# Minibinder design against a GCN5-related N-acetyltransferase

Target sequence: MSIEEGAVIRRLSVEDVDVFRRIRLEALSYEPLSFASVFDDWVHLSDREWRQHLDQAVFVAFLSGQPVGMMGLRFARARKMAHRATLVSVYVRKGERGRGIAADLLHEVAEHARDHGVLQLELAVNAENSAAIRFYQRHSFVEVGRIPNGFLGHGAENDELIMVLRLK

Starting binder: QKYSREYYIAMIQHAFLQRAKAQKPSGADEDEYAREAMRRFDALYPELKKMTDEQLEKLSEEAKEDLEEIKAEAAAAQ

The target is a GCN5-related N-acetyltransferase from Hyphomicrobiales. Its site includes a helical stretch (D18, R21, R22, E26, S29, Y30), a largely nonpolar patch (F39, V43, H44) and a basic loop (R93, K94, G95). The binder meets it with helices 1 and 2.

Nothing here is measured: every structure and outcome is a prediction. Each variant is compared with the baseline, the best design so far.

## 1. L17A/R35I/D42N

Binder L17 rests against target S29 and Y30, R35 lies against target K94, and D42 forms a salt bridge with target R93. With L17A/R35I/D42N, the binder is expected to bind more tightly, and this becomes the baseline.

A17 keeps the same partners, I35 meets target K94 and G95, and N42 trades the salt bridge for a hydrogen bond to target R22. Removing a positive charge beside the basic loop may help, but this variant cannot separate the mutations.

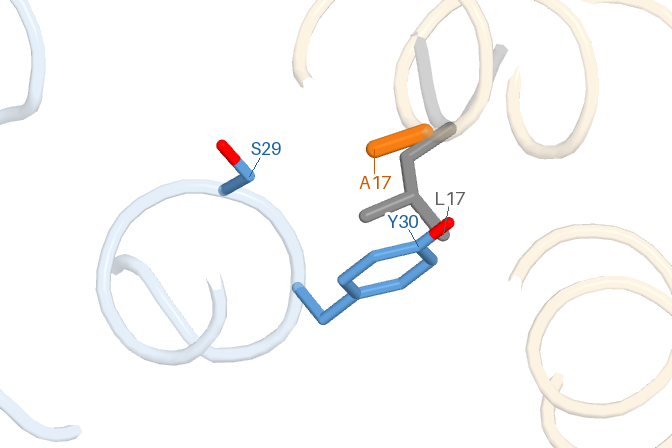
L17A beside target S29 and Y30, with the old side chain gray, the new one orange and target residues blue. Only one of the repeated predictions is pictured each time, with dashes for its possible hydrogen bonds; the text goes by what most predictions agree on, which may be fewer bonds.

## 2. M38F

Binder M38 touches target Y30, R93 and K94. Once M38F is in the sequence, predicted affinity is about the same, so the baseline stays.

F38 contacts target E26, Y30 and R93, while binder A34 and A37 lose touch with Y30. The gains and losses may cancel.

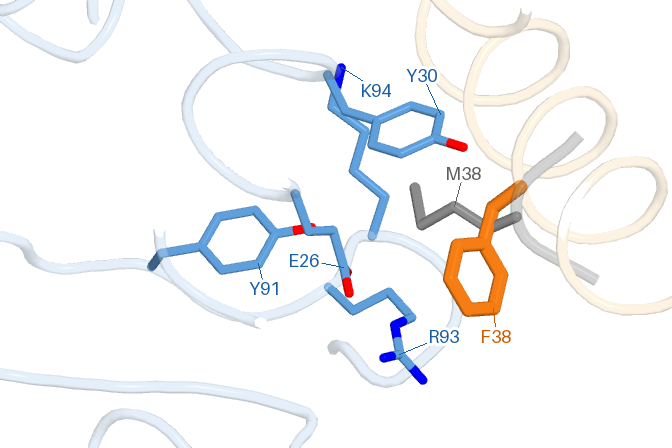
M38F among target E26, Y30, Y91, R93 and K94.

## 3. H14T/A34M/N42L

Binder H14 hydrogen-bonds to target S29 and touches F39, A34 sits against target Y30 and K94, and N42 hydrogen-bonds to target R22. If H14T/A34M/N42L is introduced, the prediction is severely impaired binding. The mutations are dropped.

The binder cannot be placed reliably, so contacts do not explain the loss or single out a mutation.

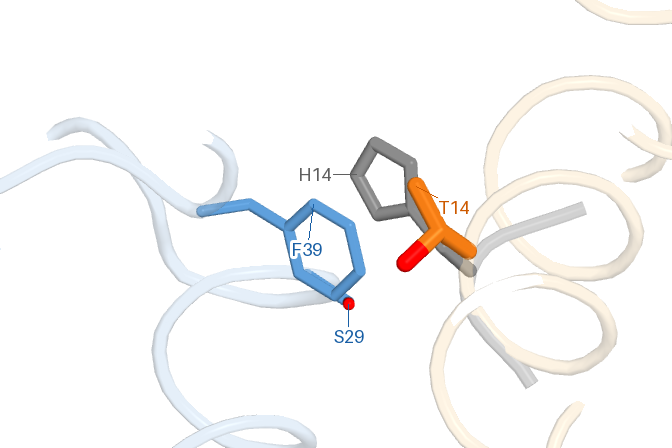
H14T near target S29 and F39, with the variant overlaid on the earlier design's pose.

## 4. N42D

Binder N42, which hydrogen-bonds to target R22, reverts to aspartate. With N42D, the binder is expected to bind more tightly, and the mutation is kept.

D42 forms salt bridges with target R22 and R93 and touches Q66. A carboxylate probably suits these arginines better than a neutral amide of similar size. This suggests that the gain in variant 1 comes from L17A, R35I or both.

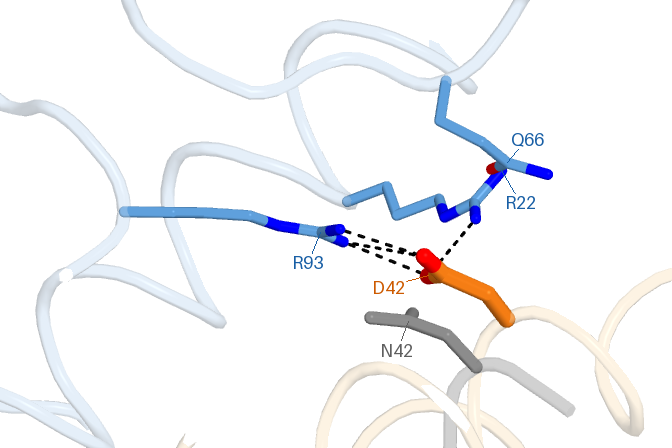
N42D with target R22, Q66 and R93.

## 5. M11F/D42Q

Binder M11 contacts target F39, and D42 bridges target R22 and R93. Once M11F/D42Q is in the sequence, predicted affinity is lower. The baseline stands.

F11 reaches target V43 as well as F39. Q42 hydrogen-bonds to target R22 and touches R93, without salt bridges. The lost charge is the likely cause, in line with variant 4, though M11F is not tested alone.

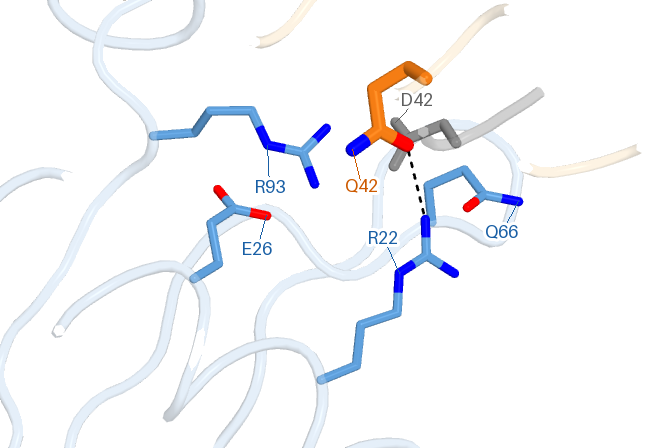
D42Q with target R22, E26, Q66 and R93.

## 6. E6R/E30Y/A37R

Binder E6 touches target R21, near the like charges of target D18 and D47. Binder E30 has no lasting contact, and A37 lies against target Y30. If E6R/E30Y/A37R is introduced, the computed verdict is a large loss of binding, and nothing is kept.

R6 forms salt bridges with target D18 and D47 but sits near the positive R21. The new tyrosine only grazes target Y30 and K94, and R37 hardly reaches target Y30. Repulsion or poorer packing may outweigh the new ion pairs; the responsible mutation is unclear.

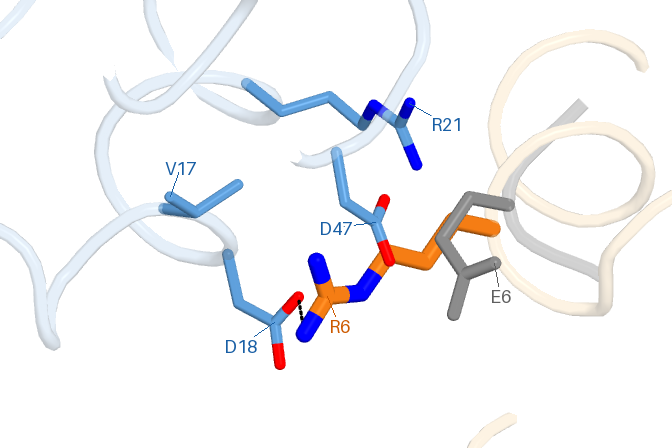
E6R among target V17, D18, R21 and D47.

## 7. M11H

Binder M11 leans on target F39. With M11H, the binder is expected to bind about as tightly, so M11 stays.

H11 touches target F39 and V43. The added contact may be offset by the cost of placing a polar ring on a nonpolar patch.

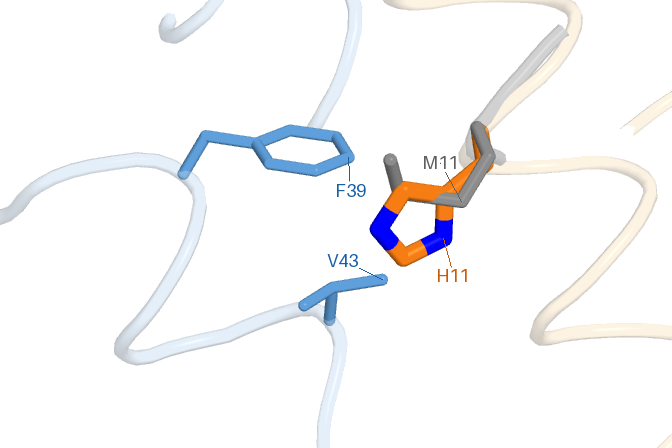
M11H beside target F39 and V43.

## 8. H14N

Binder H14 lies against target S29 and F39 and hydrogen-bonds to the serine. Once H14N is in the sequence, modelled affinity is essentially unchanged. H14 is retained.

N14 preserves the hydrogen bond and the F39 contact, suggesting that a smaller polar side chain can do the ring's job.

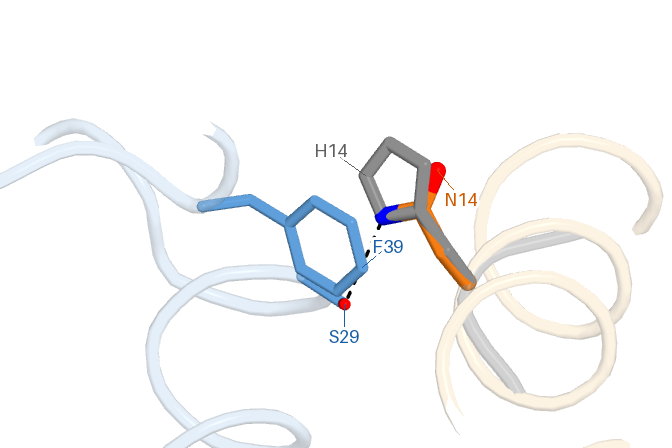
H14N beside target S29 and F39.

## 9. Y7L/Y45Q

Binder Y7 covers target V43 and H44, and Y45 lies along target R22. If Y7L/Y45Q is introduced, binding is predicted to suffer greatly. Both tyrosines stay.

L7 touches target R21 and V43 but not H44, and Q45 only brushes target R22 and Q66. Binder M11 also loses target F39. Looser packing over the nonpolar patch is a plausible cause, although either mutation could be responsible.

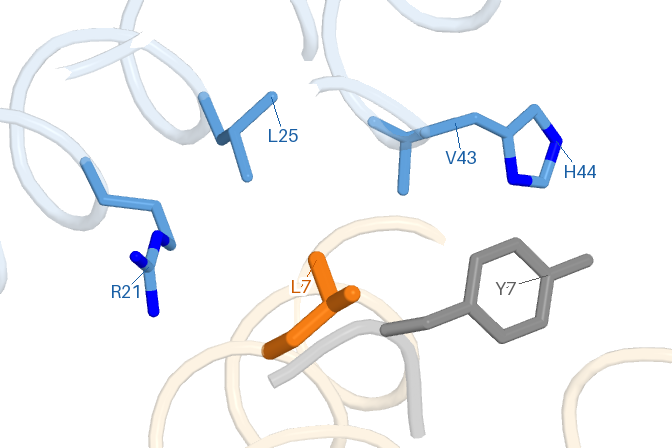
Y7L among target R21, L25, V43 and H44.

## 10. E6Q/Q18T

Binder E6 contacts target R21 near the acidic D18 and D47, while binder Q18 skims target S29. With E6Q/Q18T, the binder is expected to bind about as tightly. Neither mutation is kept.

Q6 hydrogen-bonds to target R21, and T18 has no persistent partner. Removing the like charge seems to gain little, unless Q18T masks a benefit.

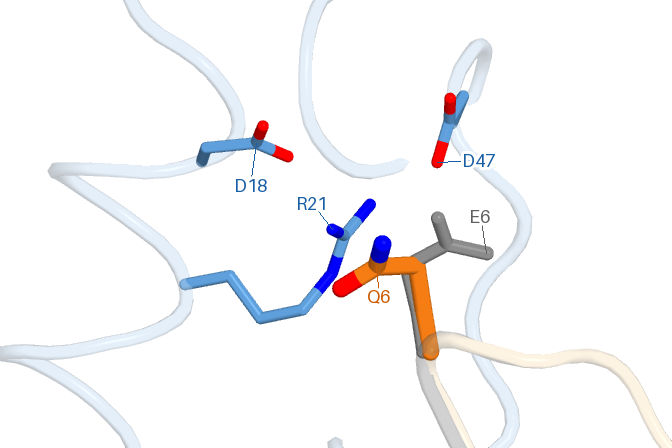
E6Q with target D18, R21 and D47.

## 11. M38F/F41Q

Binder M38 sits against target E26, Y30 and R93, while F41 scarcely reaches target R22. Once M38F/F41Q is in the sequence, predicted affinity is higher. Both mutations join the baseline.

F38 keeps the methionine's partners, and Q41 hydrogen-bonds to target E26 and Y30. Binder K21 also gains hydrogen bonds to the backbone of target S29 and Y30. Since M38F alone is neutral on an earlier baseline, the gain probably comes from the glutamine's polar contacts, perhaps together with F38.

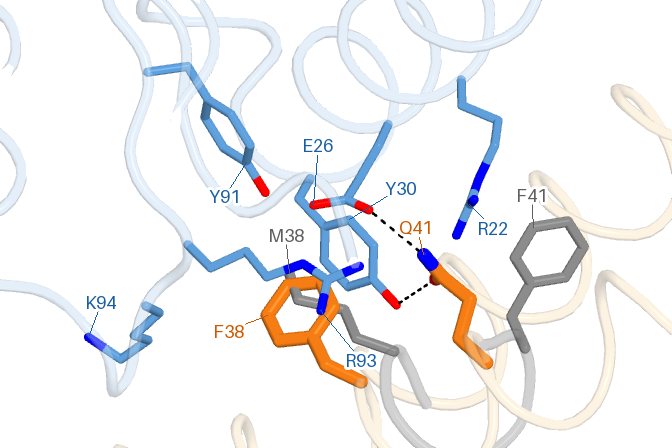
M38F/F41Q among target R22, E26, Y30, Y91, R93 and K94.

## 12. K21I

Binder K21 hydrogen-bonds to the target backbone at S29 and Y30 and rests on that tyrosine. If K21I is introduced, the prediction is no appreciable change in binding, so K21 stays.

I21 keeps only the packing against target Y30. The lysine's hydrogen bonds may be worth little, as is common where water competes for them.

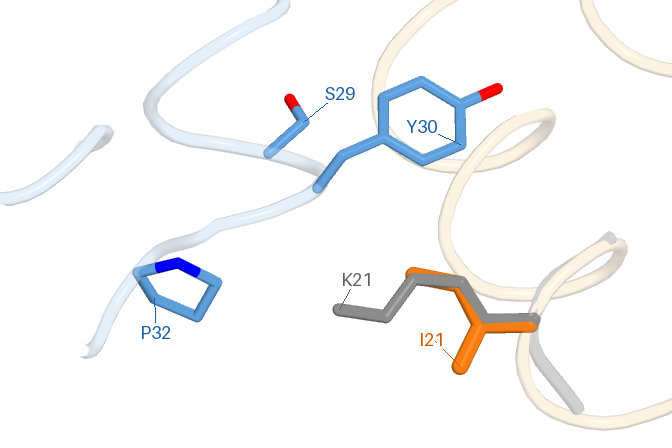
K21I near target S29, Y30 and P32.

## 13. Y45D

Binder Y45 rests against target R22. With Y45D, the binder is expected to bind about as tightly, and the baseline is unchanged.

D45 keeps that contact and adds a salt bridge to target R22, but binder D42 loses its own bridge to that arginine. One ion pair apparently replaces another.

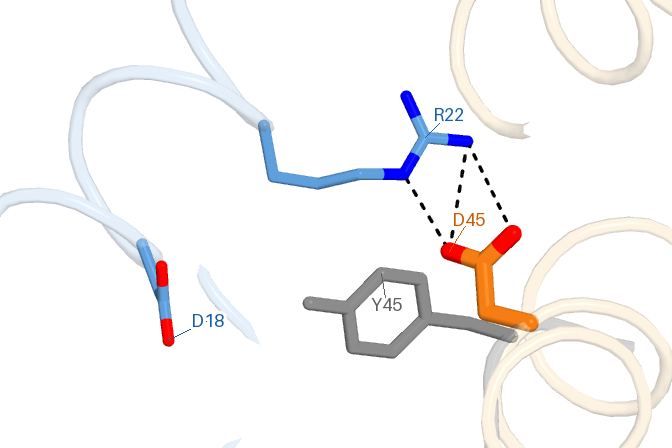
Y45D beside target D18 and R22.

## 14. F38W

Binder F38 fits against target E26, Y30 and R93. Once F38W is in the sequence, computed affinity is lower. F38 is retained.

W38 has the same partners, but binder A34 loses contact with target K94. The larger indole may fit less well and disturb nearby packing.

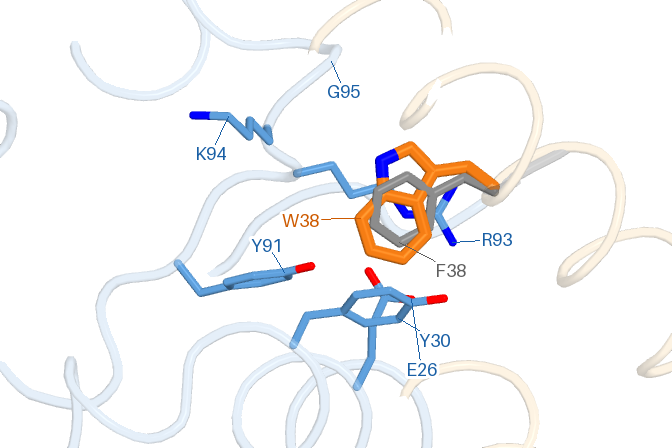
F38W among target E26, Y30, Y91, R93, K94 and G95.

## 15. E30Q/Y45D

In this baseline, binder E30 forms a salt bridge with target K94, and Y45 touches target R22. If E30Q/Y45D is introduced, the modelled verdict for binding is little change. Neither mutation is kept.

Q30 hydrogen-bonds to target K94, which may compensate for the lost charge. D45 again takes over the salt bridge to target R22 from binder D42.

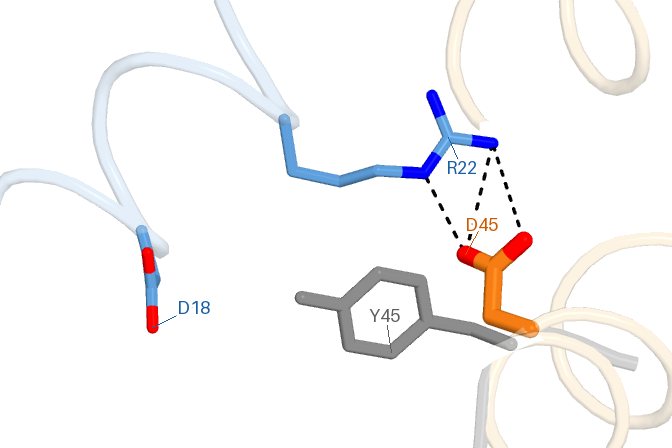
Y45D with target D18 and R22.

## Final design

The best design is variant 11, which differs from the start by L17A/R35I/M38F/F41Q. It is predicted to bind far better than the starting binder, with a confidently modelled interface.

Final sequence: QKYSREYYIAMIQHAFAQRAKAQKPSGADEDEYAIEAFRRQDALYPELKKMTDEQLEKLSEEAKEDLEEIKAEAAAAQ

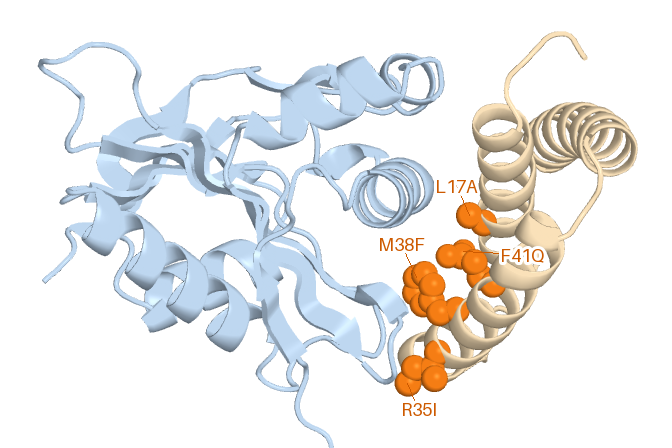
The final complex, with the target pale blue, the binder pale orange and side chains that differ from the start as orange spheres.

## What this target wants

On binder helix 2, the predictions favor aspartate at 42 between target R22 and R93, and glutamine at 41 to hydrogen-bond with target E26 and Y30. Position 38 suits a hydrophobic side chain the size of phenylalanine or methionine. Isoleucine at 35, by the target's basic loop, is favored together with alanine at 17 on helix 1.

Helix 1 covers the target's nonpolar patch with Y7 and M11, though histidine also serves at 11. At 14, either histidine or asparagine supplies the hydrogen bond to target S29. The binder also tolerates isoleucine at 21, aspartate at 45 and, alongside that aspartate, glutamine at 30.

The predictions disfavor a neutral residue at 42 and tryptophan at 38. They strongly disfavor H14T/A34M/N42L, E6R/E30Y/A37R and Y7L/Y45Q. Those combinations isolate no single cause, but they suggest keeping the binder's aromatic Y7 and its small A34 and A37.